# A nanobody at the N-terminal helix of a DUF6950 domain

This site sets a mixed chemical problem. One helix near the start of the target offers a greasy strip with an acid at its edge. A second helix brings a tryptophan, a valine, an arginine and an exposed polar end. A binder has to cover the oily parts without burying charge badly.

The target is a DUF6950 domain-containing protein from Rhizobium, and the binder is a nanobody. Both the complexes and the verdicts on binding come from computer modeling; nothing here is a laboratory measurement. Numbering runs sequentially along each chain, so nanobody positions do not follow an antibody scheme.

Target sequence: MALTVLDAFIADMAQKPFCWRNLNCGLELADWWRVNHGIDPAADLRGVVTDAADAEQLIADRGGLVSLVSAIATKAGAVGSAGDRPGDFGVIEVAGVQYCAILSSSGRWIVKAERGVAGFRDCTVLAAWSI

Starting nanobody: QVQLQESGGGLVQPGGSLRLSCAASGRTSNIVFMSWFRQAPGKEREFVATASMRVDRTFYADSVQGRFTVSRDNAKNTVYLQMNSLKPEDTAVYYCAIIINASRVDEYDYWGQGTQVTVSS

This is the structural model for those sequences.
Amino acid sequence: MALTVLDAFIADMAQKPFCWRNLNCGLELADWWRVNHGIDPAADLRGVVTDAADAEQLIADRGGLVSLVSAIATKAGAVGSAGDRPGDFGVIEVAGVQYCAILSSSGRWIVKAERGVAGFRDCTVLAAWSI
Amino acid sequence: QVQLQESGGGLVQPGGSLRLSCAASGRTSNIVFMSWFRQAPGKEREFVATASMRVDRTFYADSVQGRFTVSRDNAKNTVYLQMNSLKPEDTAVYYCAIIINASRVDEYDYWGQGTQVTVSS
Repeated sequence: MALTVLDAFIADMAQKPFCWRNLNCGLELADWWRVNHGIDPAADLRGVVTDAADAEQLIADRGGLVSLVSAIATKAGAVGSAGDRPGDFGVIEVAGVQYCAILSSSGRWIVKAERGVAGFRDCTVLAAWSI
Repeated sequence: QVQLQESGGGLVQPGGSLRLSCAASGRTSNIVFMSWFRQAPGKEREFVATASMRVDRTFYADSVQGRFTVSRDNAKNTVYLQMNSLKPEDTAVYYCAIIINASRVDEYDYWGQGTQVTVSS
């Protein structure tokens, strides 16, 4: 049962198909920002990526996932966070792999999967911002 | 300060409809979400639906998806909850609540007094 707007957003995110055309590796964070702030910080990236190789190339061209997300967050005016409040968003690392993630009300970092979402408590927070 | 005024509750038969309104007044320019919650006797308060005040997006609890619709009037800072195909289990006090601080999306800043919806034959 959804307890807050954050939970409802995550439930909606879980139902969406994963689509490389919209650069889904970080675009859920942009959607989370957009429903809260009214501005799409990733508008110029939507539809640029058509597959995993395109996404990897874009991330590499921008200096890595942390660098890409940080640049977008800075442009949007996001305030840095320790990643300890529900609704915080950022980049986490689990078993050597970096993911864009949103901190849930339960204390798990939620990552969009191809179908549904995955949640992690044991992860390294590489960078985080307040929503 | 923001004040919330709910209206539209009442008694209705199963299968019927009601439309609830929640009007916000005061310092309303910072409202990010306007949400509906409900609480049945002896139960915990539960999320029903919300509208973003920033973009045209709405979100629903599973139990009401397809039966309830949230709409908004940004000029009036008002949201509506259209409740169709009502069931006895929808009986509850319905509350309007708002978030005005985006960094605290798990905490609602202001709550209305509630409006009673009763669904019984």

In the starting model, binder Phe33 (CDR1) lies against target Val5, Val35 and Asn36. CDR2 runs along both helices, with Arg57 in a salt bridge to target Asp12, and CDR3 reaches target Trp32, Pro86 and Ile131. This design is the first reference; each variant is compared with the reference current at that point.

## CDR3 near Trp32 and Ile131

The first mutation is Ala102 to Pro, in CDR3. The variant is more likely to bind, by the model, and becomes the reference. Ala102 only grazes target Asn36, His37 and Ile131, and Pro102 has no lasting contact at all, while binder Ile99 now packs against target Val5. Proline restricts the backbone, so a steadier loop may be the benefit, though the contacts cannot prove it.

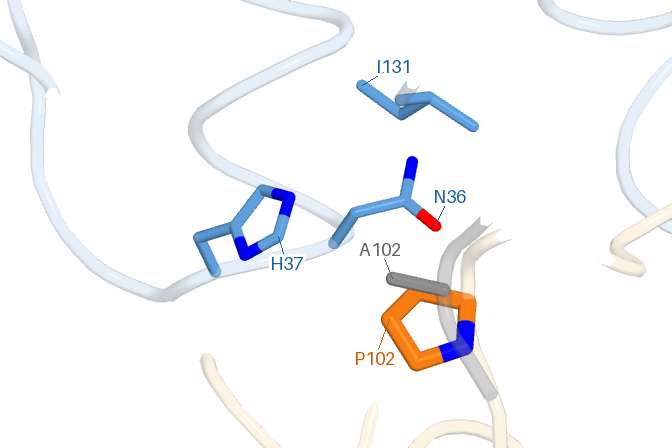
Ala102 to Pro, with the old side chain in gray, the new one in orange and target residues Asn36, His37 and Ile131 in blue. In every panel, a dashed line is a polar contact in that particular model; the text counts only contacts that most of the models share.

Next comes Val105 to Pro, also in CDR3. Predicted binding is essentially unchanged, and the reference stays. Val105 rests on target Trp32 and Ile131; Pro105 keeps both and adds Leu6, Pro86 and Gly87. Both side chains are compact and nonpolar, which probably explains why the exchange is tolerated. The extra contacts bring no visible gain.

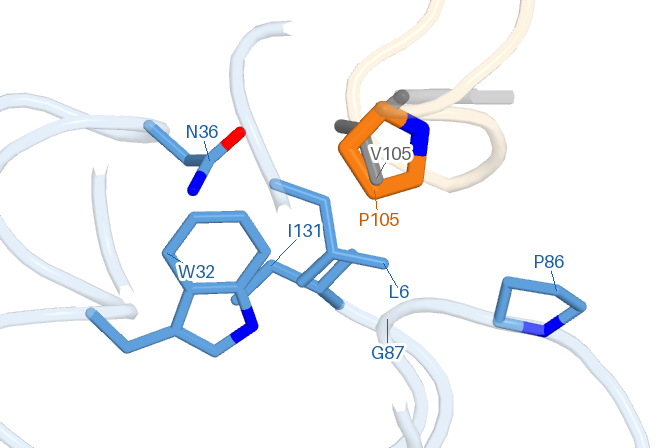
Val105 to Pro, shown with target residues Leu6, Trp32, Asn36, Pro86, Gly87 and Ile131.

## CDR1 and the start of CDR2

Phe33 to Leu changes the CDR1 residue that sits over target Val5, Val35 and Asn36. This variant is expected to be a much weaker binder, and the reference is kept. The model no longer settles on a trustworthy placement, so there are no new contacts to read. Leucine is still greasy but lacks the flat aromatic ring, and losing that surface is a plausible cause.

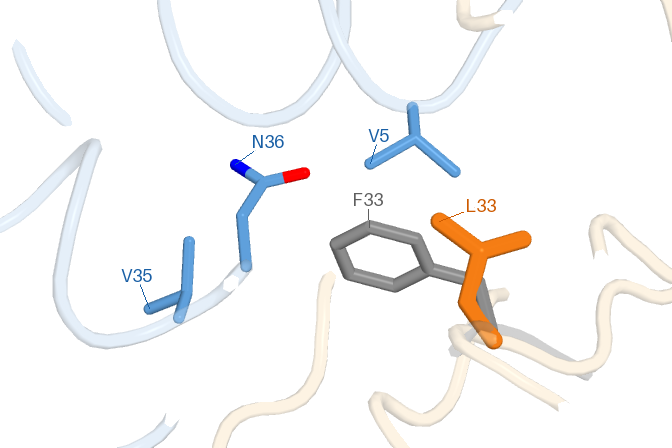
Phe33 to Leu, laid onto the earlier design's pose, with target residues Val5, Val35 and Asn36.

Ser52 to His alters a small CDR2 residue. The variant falls far behind in the prediction, and the reference does not change. The Ser52 side chain hydrogen-bonds to the backbone of target Val35; with His52 the model offers no reliable pose. Histidine is much larger than serine, so it may simply not fit where the small hydroxyl group does.

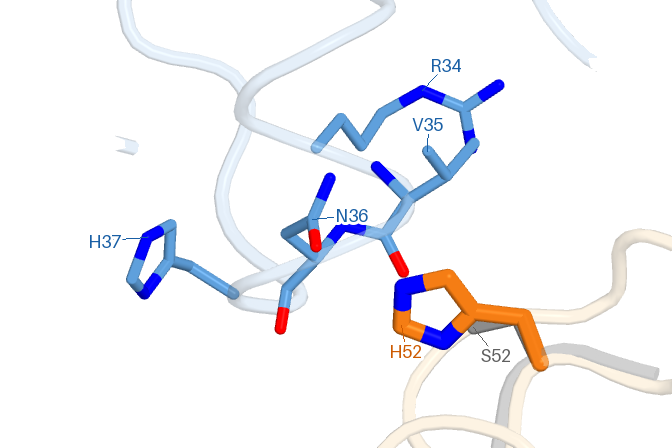
Ser52 to His, laid onto the earlier design's pose, with target residues Arg34, Val35, Asn36 and His37.

## Around the end of the second helix

Pro102 to Met revisits the CDR3 position that now carries proline. The variant is inferior by the score, and Pro102 stays in the reference. Met102 packs on target Asn36 and His37, where Pro102 has no steady partner, but binder Arg54 gives up its packing on Asn36. More contact at this position therefore does not mean better predicted binding. Methionine is flexible, and a looser loop may be part of the cost.

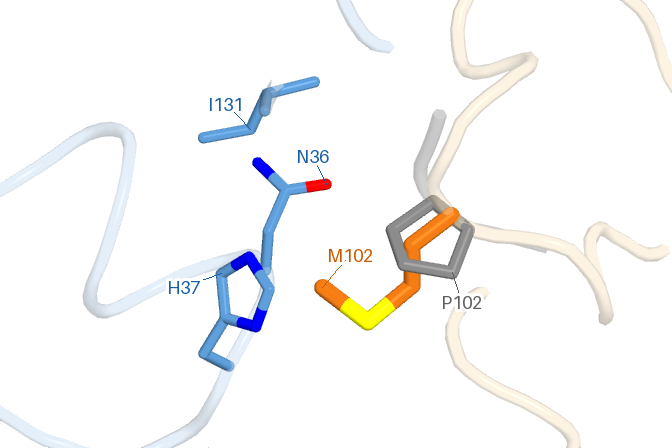
Pro102 to Met, shown with target residues Asn36, His37 and Ile131.

Val55 to Leu adds a little bulk in CDR2. By the model, this variant is far less likely to bind, and the reference holds. Val55 packs on target Arg34, Val35 and Gly38; for Leu55 no dependable arrangement emerges. The two side chains are equally greasy in character, so the difference in size and shape is the likelier problem.

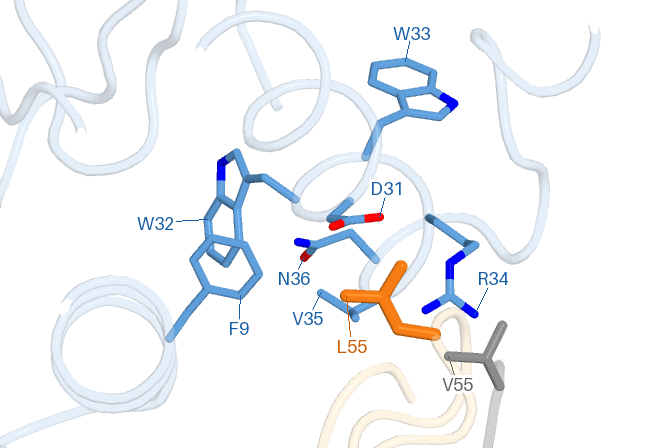
Val55 to Leu, laid onto the earlier design's pose, with target residues Phe9, Asp31, Trp32, Trp33, Arg34, Val35 and Asn36.

Val55 to Gln tests a longer, polar side chain at the same position. It is predicted to weaken binding severely, so Val55 remains. Gln55 still packs on target Arg34 and Val35 and even gains a side-chain hydrogen bond to the backbone of Gly38, while binder Arg54 loses its packing on Asn36. One new hydrogen bond evidently does not rescue the variant, and the contacts alone do not account for so large a drop.

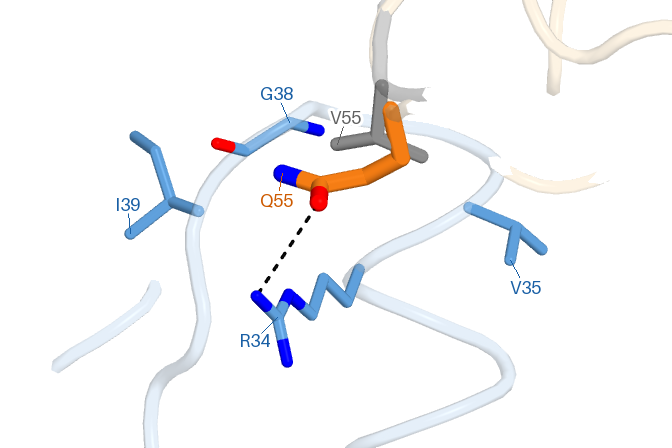
Val55 to Gln, shown with target residues Arg34, Val35, Gly38 and Ile39.

## CDR2 facing Asp12

Arg57 to Trp replaces a charged CDR2 side chain with a broad aromatic one. The variant comes out ahead in the prediction and becomes the new reference. Arg57 has its salt bridge to target Asp12 and packs on Val35, but it also sits near the like charges of Lys16 and Arg34. Trp57 packs on Ala8, Phe9, Asp12 and Val35 and hydrogen-bonds to Asp12. Greater aromatic cover without the positive charge may outweigh the lost salt bridge. Neighbors shift too: binder Arg54 now hydrogen-bonds to the backbone of Asn36, while Thr50 loses its contact with Val5.

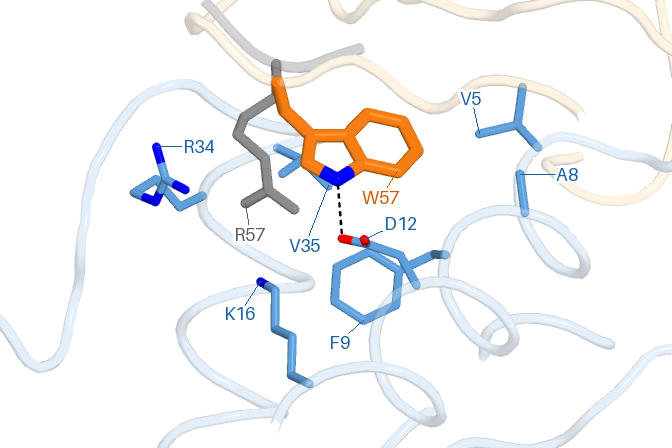
Arg57 to Trp, shown with target residues Val5, Ala8, Phe9, Asp12, Lys16, Arg34 and Val35.

Phe59 to Asn changes another aromatic residue of CDR2. This variant is far inferior by the score, and the reference is retained. Phe59 packs on target Ala8, Ala11 and Asp12, whereas the Asn59 model gives no pose worth trusting. Asparagine is smaller and polar, so it probably cannot supply the greasy cover that the two alanines receive from phenylalanine.

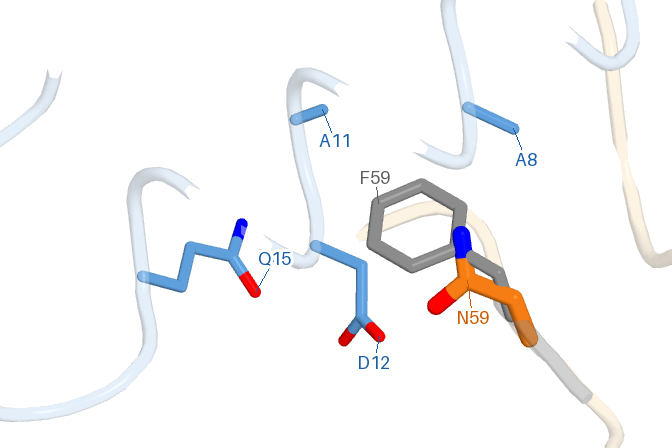
Phe59 to Asn, laid onto the earlier design's pose, with target residues Ala8, Ala11, Asp12 and Gln15.

## CDR3 beside Pro86

Asp106 to Trp puts a large aromatic side chain into CDR3. The variant is expected to be a weaker binder, and Asp106 stays. Asp106 packs on target Pro86; Trp106 makes only glancing contact with Thr4 and Pro86. Nearby, binder Val105 loses its backbone-to-backbone hydrogen bond with Leu6 and its packing on Ile131, and the Tyr108 side chain loses its hydrogen bond to the backbone of Leu3. Tryptophan's bulk may be disturbing the loop around it.

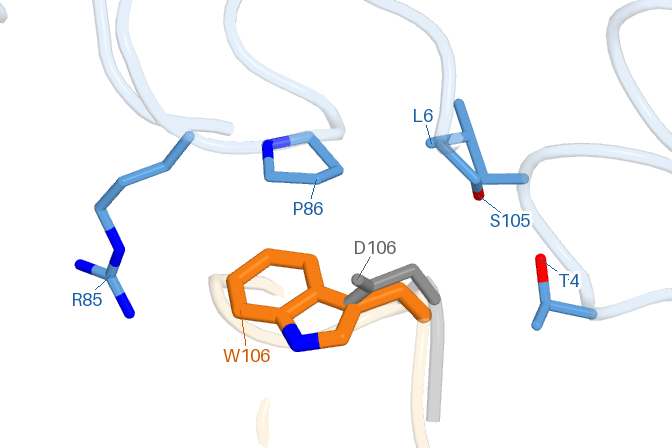
Asp106 to Trp, shown with target residues Thr4, Leu6, Arg85, Pro86 and Ser105.

## CDR2 over Arg34

Val55 to Met places a long, flexible, nonpolar side chain in CDR2. Binding is predicted to be about as good as before, and the reference is unchanged. Met55 keeps the packing on target Arg34 and Val35 but drops Gly38, while binder Arg54 regains packing on Asn36. That trade is consistent with the even result, though it does not explain why Leu55 fares so much worse.

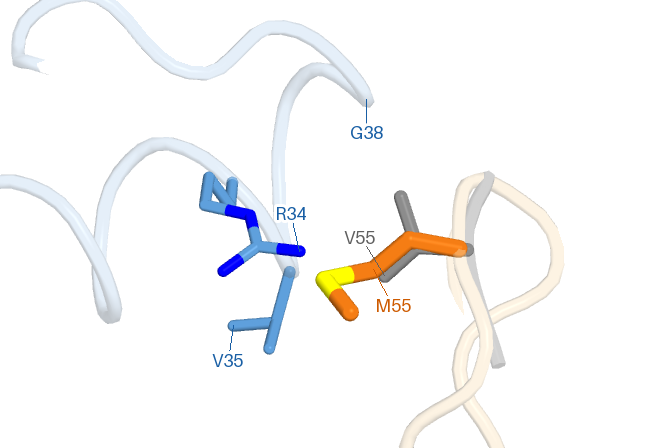
Val55 to Met, shown with target residues Arg34, Val35 and Gly38.

Val55 to Thr keeps the side chain small but makes it more polar. This mutation is predicted to strengthen binding, and Thr55 enters the reference. Its packing is narrower, on target Arg34 alone, and binder Arg104 now lies near the like-charged Arg85. Neither change explains the gain. Threonine closely matches valine in size, and its added polarity may suit a place beside a charged arginine.

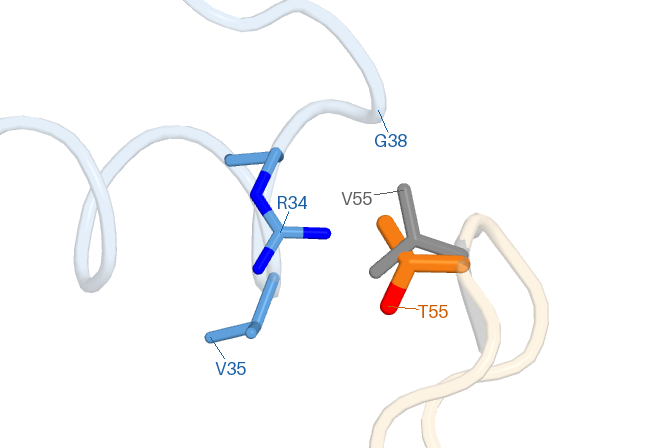
Val55 to Thr, shown with target residues Arg34, Val35 and Gly38.

## The hydrophobic contacts of CDR3 and CDR1

Glu107 to Ser removes a negative charge from CDR3. The prediction sees no real difference, and the reference stands. Both Glu107 and Ser107 only skim target Thr4, so the side chain probably matters little here. Small gains appear elsewhere, with binder Phe59 reaching Gln15 and Pro102 touching Asn36, but they do not move the result.

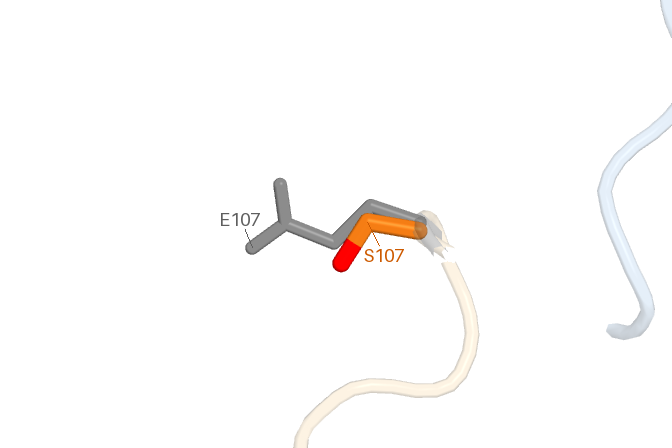
Glu107 to Ser, with no target residue close enough to be drawn.

Phe33 to Glu puts a charged side chain at the CDR1 aromatic position. The variant is much less likely to bind, by the model, and Phe33 is kept. Phe33 covers target Val5, Val35 and Asn36; with Glu33 no convincing pose is found. A negative charge is a poor match for the two valines, which likely favor a greasy partner.

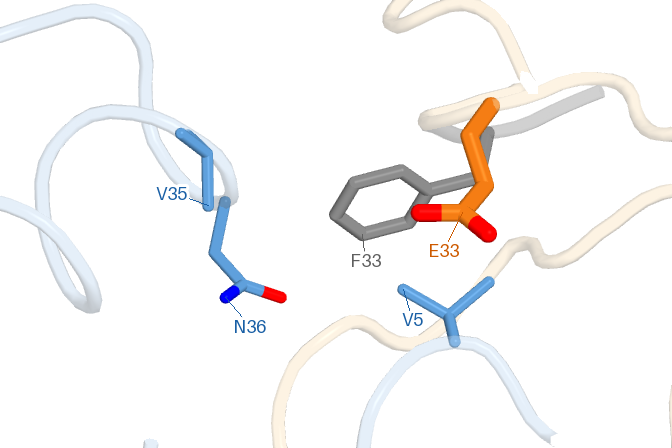
Phe33 to Glu, laid onto the earlier design's pose, with target residues Val5, Val35 and Asn36.

Ile99 to Phe enlarges a hydrophobic CDR3 residue. The variant falls behind in the prediction, and the reference keeps Ile99. Both side chains pack on target Val5, but with Phe99 binder Val105 loses its backbone hydrogen bond with Leu6 and its packing on Ile131. The like-charge approach of Arg104 to Arg85 also disappears, without rescuing the variant. The larger ring may push the loop out of place.

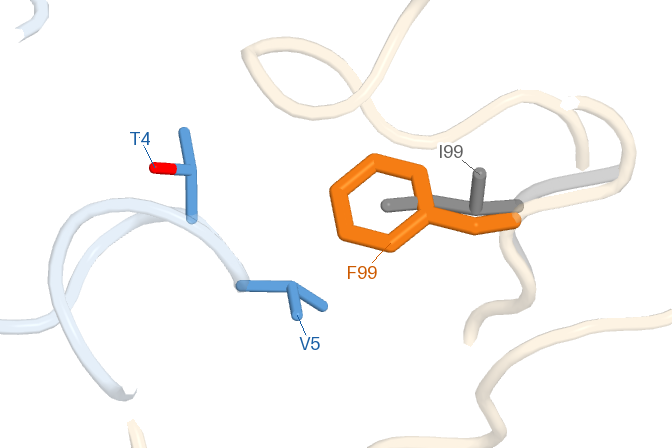
Ile99 to Phe, shown with target residues Thr4 and Val5.

## What this target wants from a binder

The best design overall carries Ala102 to Pro, Arg57 to Trp and Val55 to Thr, and is predicted to bind far better than the starting nanobody.

Final nanobody: QVQLQESGGGLVQPGGSLRLSCAASGRTSNIVFMSWFRQAPGKEREFVATASMRTDWTFYADSVQGRFTVSRDNAKNTVYLQMNSLKPEDTAVYYCAIIINPSRVDEYDYWGQGTQVTVSS

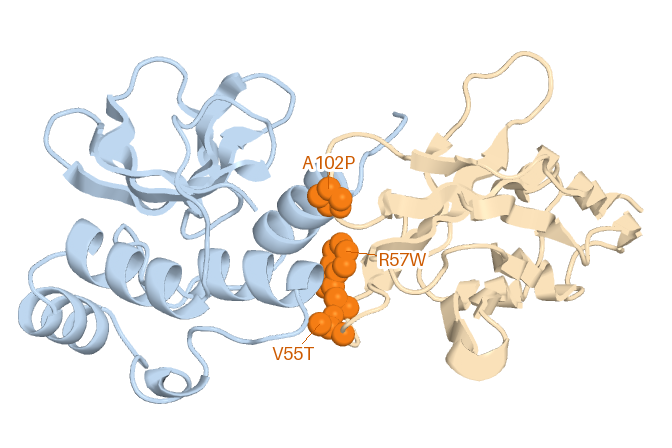
The whole final complex, with the target in pale blue, the binder in pale orange and the side chains that differ from the start as orange spheres.

The predictions favor aromatic cover on the two helices. Position 33 wants phenylalanine over Val5 and Val35: neither leucine nor glutamate replaces it. Position 59 also favors phenylalanine, against Ala8 and Ala11, though asparagine is the only alternative tested. At position 57, tryptophan beside Asp12 is preferred to arginine.

Other places call for restraint. Position 52 favors small serine, bonded to the backbone of Val35, over histidine. Position 55 does best with threonine; valine and methionine are acceptable, but leucine and glutamine are to be avoided, a pattern that neither size nor polarity explains alone.

In CDR3, proline at 102 is favored over alanine and methionine, even without steady contact. Isoleucine at 99 and aspartate at 106 are preferred to bulky aromatics, whose variants both lose Val105's contacts with Leu6 and Ile131. Position 105 accepts valine or proline, and position 107 seems indifferent to glutamate or serine. The broad advice is to place large rings where the helices are greasy, keep the CDR3 loop undisturbed, and not to judge a mutation by added contacts alone.